Editing a nanobody against a DUF6455 domain-containing protein

The target is a DUF6455 domain-containing protein, possibly just one domain of it. The site is mostly helical, with some loop residues, and mixes hydrophobic and charged side chains.

Target sequence: MGIVERVGMRLERQSHLMSVMMERLGVDQERAGQEQLGLGLARAVRSCMFCHHSAECEEWLSAHGERQPEAGPEFCGNRRFFGAHS

Starting nanobody sequence: QVQLQESGGGLVQPGGSLRLSCAASGFGINSMWFYWVRQAPEKGLEWVSTIFLLFNFFYYKDSVKGRFTVSRDNAKNTLYLQMNSLKPEDAAQYYCARDFDPGDKYYYRGQGTQVTVSS

The predicted pose of the binder on its target:
Amino acid sequence: MGIVERVGMRLERQSHLMSVMMERLGVDQERAGQEQLGLGLARAVRSCMFCHHSAECEEWLSAHGERQPEAGPEFCGNRRFFGAHS
Amino acid sequence: QVQLQESGGGLVQPGGSLRLSCAASGFGINSMWFYWVRQAPEKGLEWVSTIFLLFNFFYYKDSVKGRFTVSRDNAKNTLYLQMNSLKPEDAAQYYCARDFDPGDKYYYRGQGTQVTVSS
């Protein structure tokens, strides 16, 4: 498996985790996208691409199934961005 | 040197379709963040889509999901916005843009292209 395939697989995992986290926290994608006309959302995606807390993220999401928590986990680099638009 | 040129706008009836083009020159399209934004009369600029082509990151405003789709033609260094099931509220001047610096500003948008939806 080459480097490009490994990077692609990691980015798919990170993108999926971000999507599930946004859904779980009730993030309003319309508001998130409108911030700086899409630049805010792009910044948030890049933050998740380089996140080192994937295992913690998966564990936290498993623990917070269908219920909407009041706030995201403290380890999440997008906690403030998600909170501002939820 | 770096330029974006939008085209493909026009007049359609509600329910109609249009394909907008964003032709890029001076840089390659696959490793850049792109944005579609639009402006209707009496409104400010409105976010439509955020795109990173290389890894197929496509984010759309909720009201256009399932109706608007971004695609590319690498040989022409051009990205497209396919707009289906157009509604009167989609009427606007549409602009494509890319980052100027990470996280801060658009780097060139073209003149835009007008989409008009009327019965």

All structures here are predictions, and the effects on binding are computed from them, not measured. Numbering is sequential along each chain and follows no antibody scheme. Every edit is in the binder, and each variant is built on and compared with the running best, which begins as the starting design and is replaced only by an improvement.

1. Problem: Does F55M/Y59R/G103R make the binder–target association less stable? Solution: Yes, the predicted association is less stable. In CDR2, M55 keeps target L11 and adds M49, while R59 trades packing on target V45 for a hydrogen bond to S19. In CDR3, R103 loses the glycine's backbone hydrogen bond to target R43. Binder W47 and T50 also lose contacts, and no single edit can be blamed.

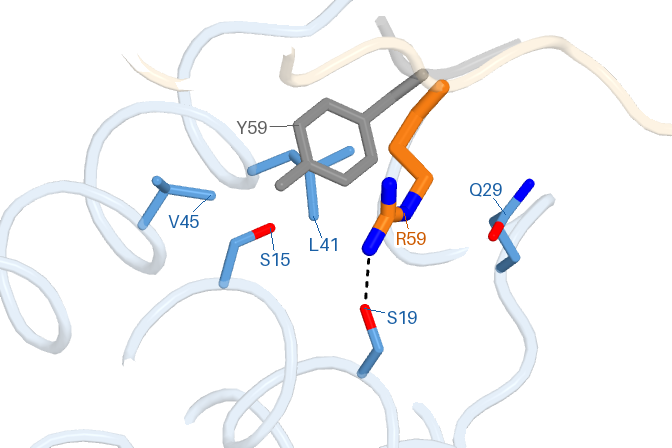
Y59R, with the old side chain gray, the new one orange, and target S15, S19, Q29, L41 and V45 blue. The close-ups each come from a single predicted structure, whose polar contacts are dashed; some don't hold up in repeat predictions, and the text doesn't count them.

2. Problem: Can I order W33F/Y59D/D99S without worrying about losing binding? Solution: No, predicted binding drops sharply. Beforehand, W33 in CDR1 lies against target A42, V45 and R46, binder Y59 covers target L41 and V45, and D99 in CDR3 forms a salt bridge with target R46. The variant cannot be placed reliably, so its contacts are unknown. Putting a charge on hydrophobic surface while deleting a salt bridge is a plausible cause.

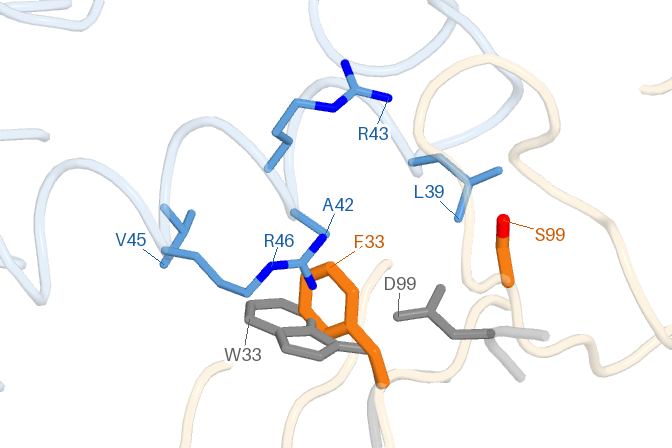
W33F and D99S, laid onto the earlier design's pose, near target A42, V45 and R46.

3. Problem: What is the expected effect of F57V on binding? Solution: Little or none is expected. F57 in CDR2 rests on target V45 and M49, whereas valine only grazes target S15. Binder F55 picks up the M49 contact, which may make up for the missing ring.

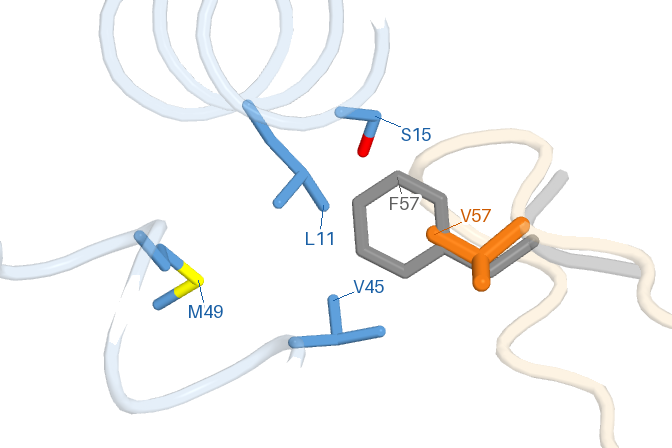
F57V with target L11, S15, V45 and M49.

4. Problem: Where does the F55Y/P102Y/D104G variant stand relative to the running best? Solution: Behind it in predicted binding. Binder Y55 extends from target L11 to V7 and M49, and Y102 in CDR3 newly meets target R46. Position 104 stays marginal, and binder T50 loses its hydrogen bond to the backbone of target G38. The contacts are mostly gains and do not readily explain the decline.

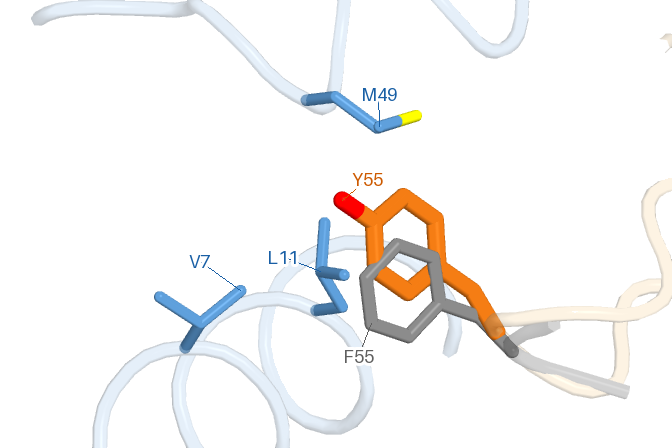
F55Y with target V7, L11 and M49.

5. Problem: Does W33F alone make the association less stable? Solution: No, computed stability is about the same, and the starting design remains the running best. Phenylalanine covers target A42, V45 and R46 as tryptophan does, so the smaller ring seems sufficient. Elsewhere, the binder gains contacts with target Q14, S15 and M49 and loses some with Q34 and G38.

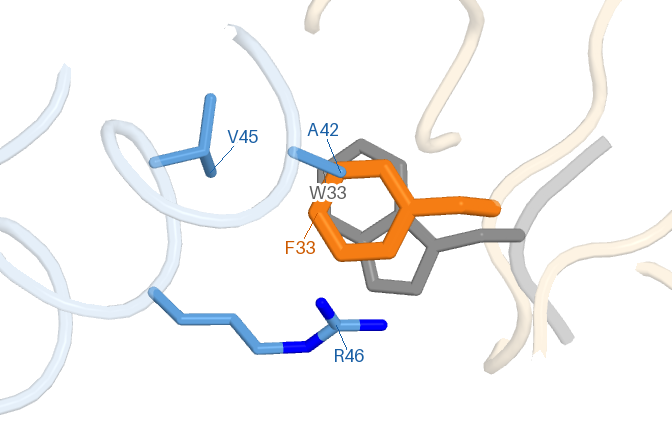
W33F with target A42, V45 and R46.

6. Problem: Can I order W33F/F57V/P102E without risking binding? Solution: Yes, binding is predicted to improve, and all three edits carry forward. Binder F33 keeps the tryptophan's partners, V57 holds target V45, and E102 has no consistent partner. Nearby, binder F55 gains target G8 and M49, and binder N56 gains a hydrogen bond to target E12. The smaller side chains may let CDR2 settle differently, although neither W33F nor F57V helps alone.

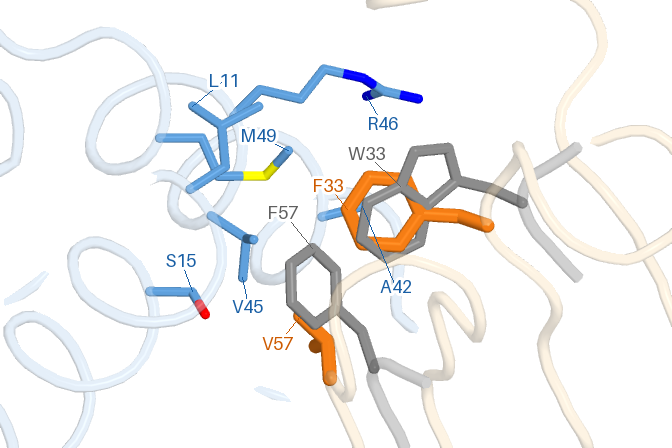
W33F and F57V with target L11, S15, A42, V45, R46 and M49.

7. Problem: In short, what should F33Q do to binding? Solution: It is expected to diminish binding. Glutamine hydrogen-bonds to target R46 but gives up the ring's packing on A42, V45 and R46. The bond from binder N56 to target E12 also disappears. This stretch of helix probably suits a broad nonpolar face better than a flexible amide.

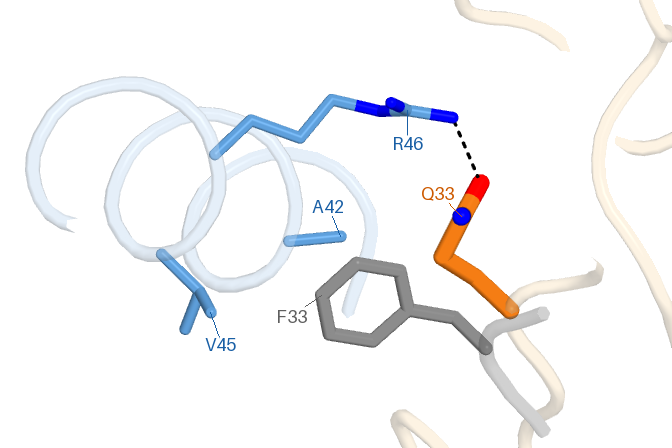
F33Q with target A42, V45 and R46.

8. Problem: Where does Y107L stand against the running best? Solution: Ahead in predicted binding, so it carries forward. Neither tyrosine nor leucine at this CDR3 position touches the target consistently, and the contacts leave the gain unexplained. An indirect effect on the loop's shape is one possibility.

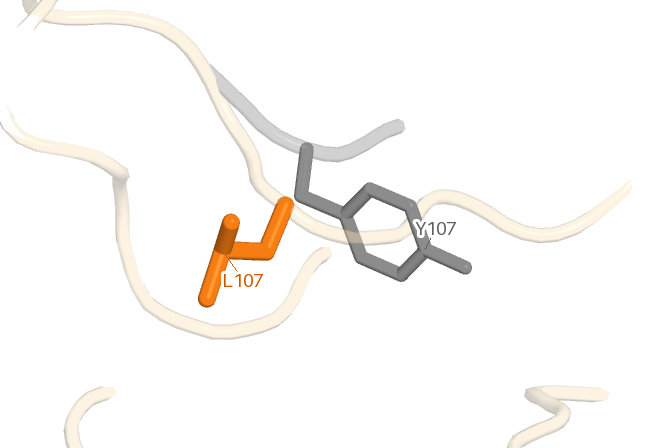
Y107L, with no target residue close enough to be drawn.

9. Problem: Does N56G destabilize the association? Solution: Yes, the modelled association becomes less stable. N56 in CDR2 hydrogen-bonds to target E12 and, through its backbone, to target H16. Glycine makes neither bond and only brushes target S15. Removing the amide and making the backbone more flexible probably loosens a polar anchor.

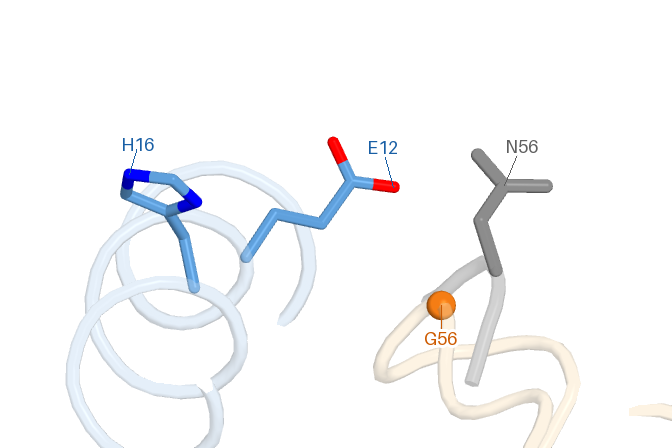
N56G with target E12 and H16.

10. Problem: Can I order N56G/D99E/F100K and expect to keep binding? Solution: No, binding is predicted to drop. Binder G56 again loses target E12 and H16. In CDR3, E99 preserves the salt bridge to target R46 and adds packing on L39, while position 100 has no lasting contact before or after. N56G is the likeliest cause, since it also hurts alone.

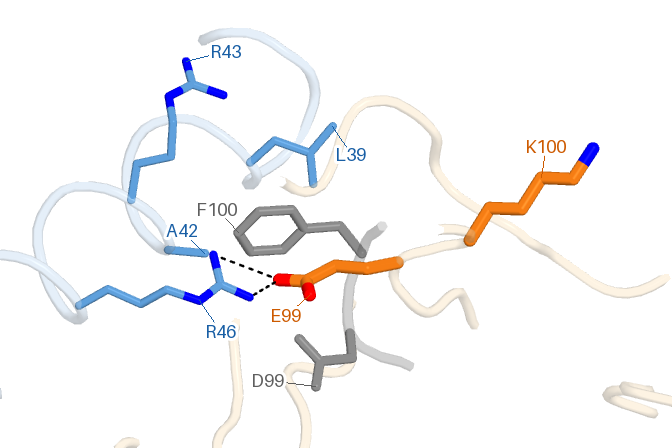
D99E and F100K with target L39, A42, R43 and R46.

11. Problem: What effect on binding is expected from F55Y/V57I/F100L? Solution: Binding is expected to weaken. Binder Y55 retains target G8, L11 and M49 but loses packing on E12 and the backbone bond to H16. Binder I57 reaches target S15 as well as V45, and position 100 stays out of the interface. The bulkier isoleucine might nudge CDR2 aside, but its effect is not isolated.

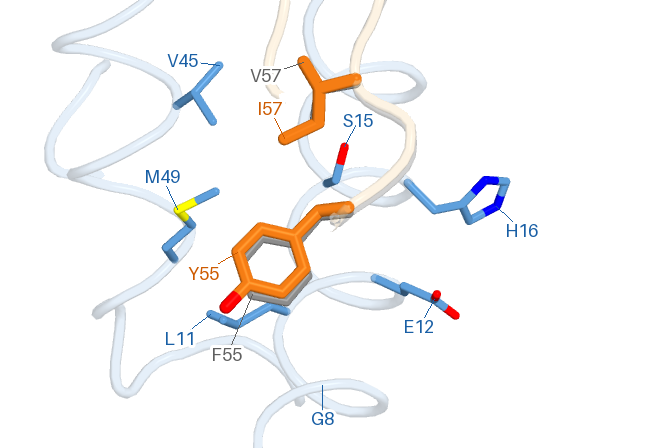
F55Y and V57I with target G8, L11, E12, S15, H16, V45 and M49.

12. Problem: How does the Y59V variant compare with the running best? Solution: It falls far behind in predicted binding. The tyrosine spans target M18, S19, Q29 and L41, while valine reaches only Q29 and L41. Backbone bonds from framework L45 and W47 to target Q34 vanish, as does the bond from binder N56 to target E12. The long aromatic side chain appears to brace both the framework and CDR2 against the target.

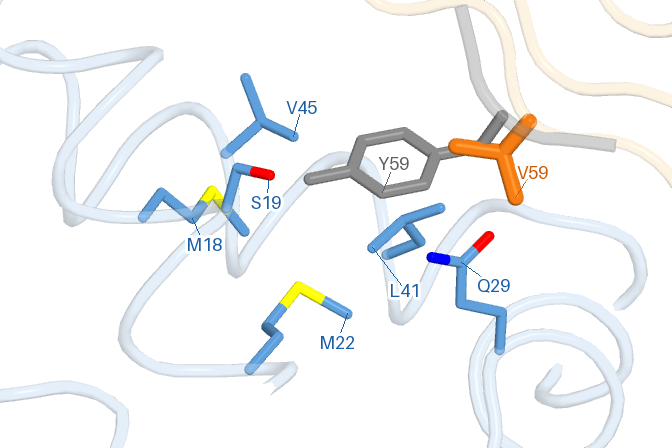
Y59V with target M18, S19, M22, Q29, L41 and V45.

13. Problem: Is the association less stable with F33M/F55M/Y59L? Solution: Yes, it is predicted to be much less stable. Binder M33 keeps only target A42, M55 only target L11 and M49, and L59 only target L41. Binder N56 also loses its bond to target E12. All three replacements are hydrophobic, which suggests that ring size and shape matter at one or more of these positions.

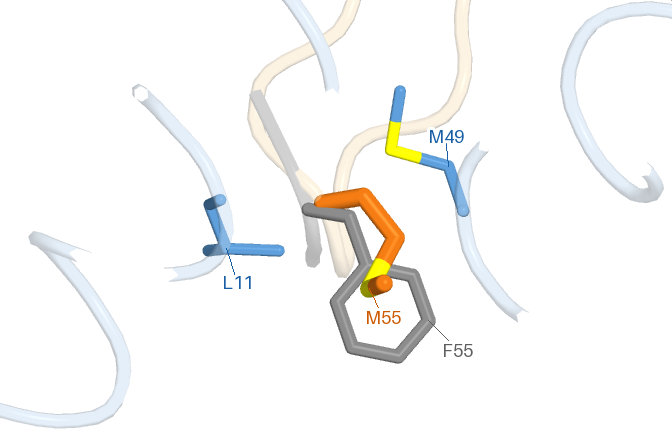
F55M, with the old binder laid onto the new pose, near target L11 and M49.

14. Problem: Can I order L54R/F55Y/D99E without fear of losing binding? Solution: Yes, binding is expected to improve, and this variant becomes the running best. Binder Y55 keeps all the phenylalanine's contacts, including the backbone bond to target H16, and binder E99 keeps the salt bridge to target R46. R54 in CDR2, like the leucine before it, only skims target E12. Their opposite charges may attract, but the unchanged contacts do not show which edit helps.

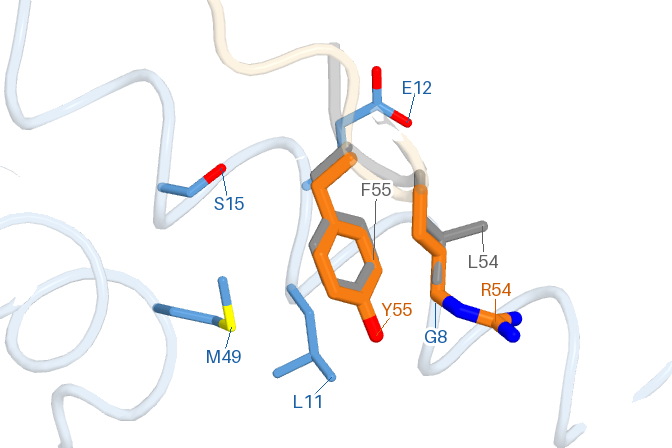
F55Y and L54R with target G8, L11, E12, S15 and M49.

15. Problem: Briefly, what is the expected effect of Y35F/Y55H/Y106F? Solution: Essentially no change in binding is expected. F35 in CDR1 still covers target G38, L39 and A42, and binder H55 keeps the tyrosine's contacts, so other rings seem to fit at both positions. F106 in CDR3 lacks the hydroxyl, loses the hydrogen bond to the backbone of target L37, and retains only a glancing contact with L39. Binder L107 now leans on target L37, perhaps compensating.

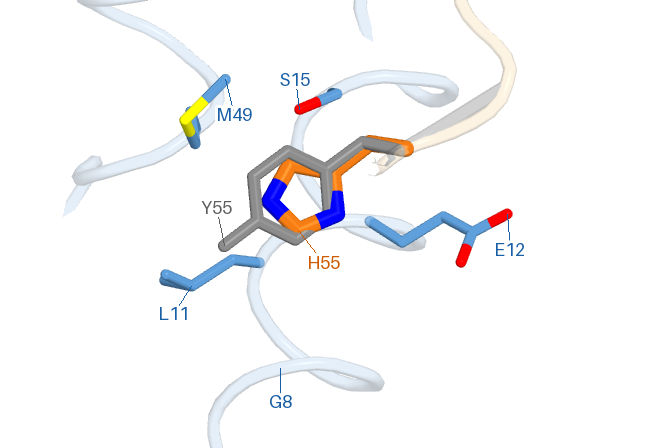
Y55H with target G8, L11, E12, S15 and M49.

16. Problem: Where does T50F/D104N/Y106N stand relative to the running best? Solution: Far behind in computed binding. In CDR2, F50 spreads from target A42 onto L41 and V45, but binder Y35 loses target A42, and binder Y55 loses target H16 and M49. Binder N106 lets go of target L37, while position 104 remains peripheral. Crowding by the new ring, a poorer grip on the target's loop, or both could be responsible.

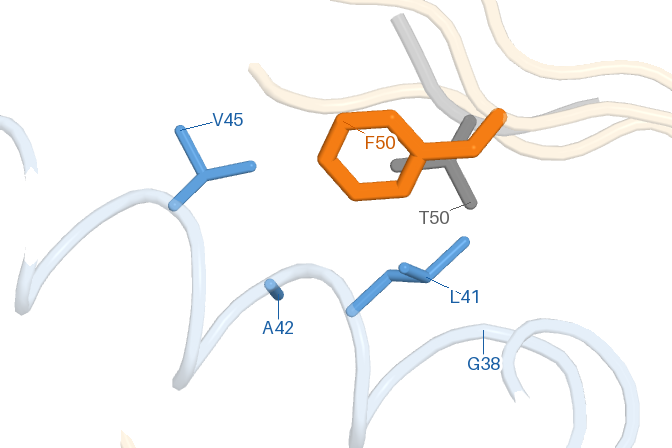
T50F with target G38, L41, A42 and V45.

17. Problem: Does Y35D/Y55R/E102G make the association less stable? Solution: Yes, predicted stability falls steeply, and no dependable arrangement of the complex emerges. In the running best, Y35 covers target G38, L39 and A42, Y55 covers target G8, L11, E12 and M49, and E102 now forms a salt bridge with target R46. Replacing two rings with charges on largely nonpolar surface while removing that bridge probably costs too much, though the edits cannot be separated.

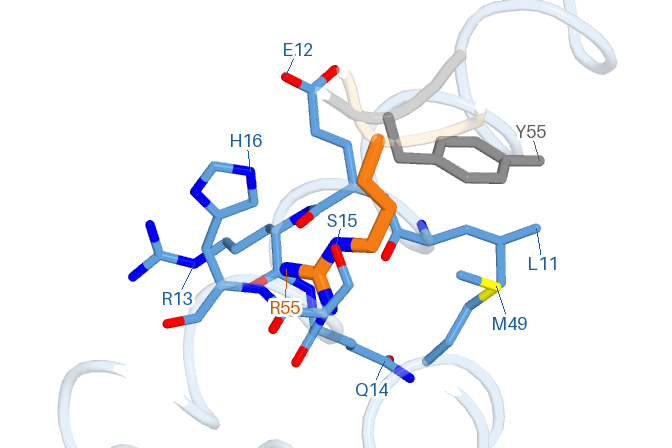
Y55R, laid onto the earlier design's pose, near target L11, E12, S15, H16 and M49.

18. Problem: Can I order D104F without worrying about losing binding? Solution: Yes, predicted binding holds steady, though the edit is not carried forward. The aspartate hardly reaches the target, whereas phenylalanine lies against target L39, A42, R43 and R46 and makes a backbone bond to R43. However, binder F33 and E99 both lose their hold on target R46, so the new contacts seem merely to replace old ones.

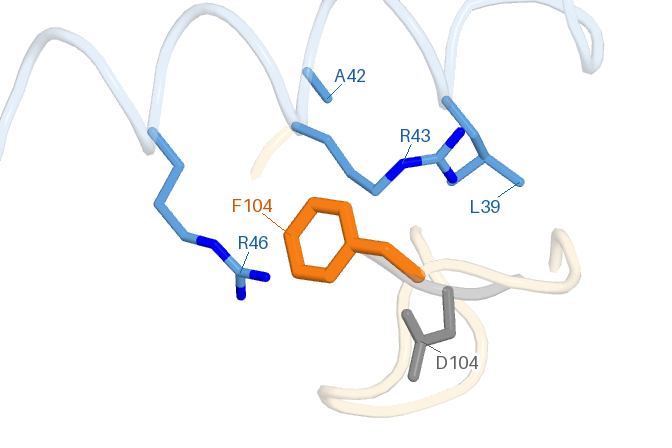
D104F with target L39, A42, R43 and R46.

The overall best is variant 14, which carries W33F/L54R/F55Y/F57V/D99E/P102E/Y107L. It is predicted to bind far better than the starting design, with a confidently modelled interface.

Final sequence: QVQLQESGGGLVQPGGSLRLSCAASGFGINSMFFYWVRQAPEKGLEWVSTIFLRYNVFYYKDSVKGRFTVSRDNAKNTLYLQMNSLKPEDAAQYYCAREFDEGDKYLYRGQGTQVTVSS

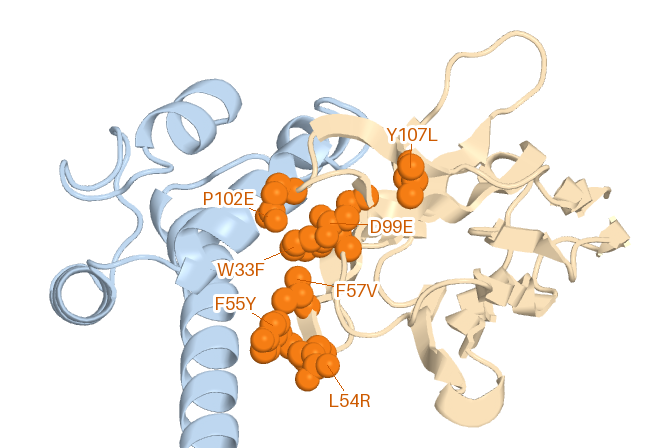
The whole final complex, with the target pale blue, the binder pale orange, and side chains that differ from the start as orange spheres.

Against this target, the predictions favor aromatic side chains on the exposed nonpolar surfaces. Single edits support tyrosine at binder 59, spanning target M18, S19, Q29 and L41, and a ring at binder 33 over target A42, V45 and R46. Combined edits suggest rings at binder 35 and 55 too, while valine suffices at 57.

Around this packing, the favored design has polar anchors: binder N56 bonds to target E12 and H16, and the acidic E99 and E102 pair with target R46. Binder L45, W47 and Y106 hold the target stretch from G33 to L41, and binder K61 pairs with target E30, although the framework positions are untested. Leucine at binder 107 is favored without a clear contact of its own.

The predictions argue against shortening binder 59 to valine, putting glutamine at 33, or putting glycine at 56. Less certainly, because these edits come in groups, they disfavor charges at 35, 55 or 59, methionine in place of the rings, and a bulky 50 combined with a small polar 106. Extra contacts are no guarantee of a predicted gain, especially when they displace existing ones.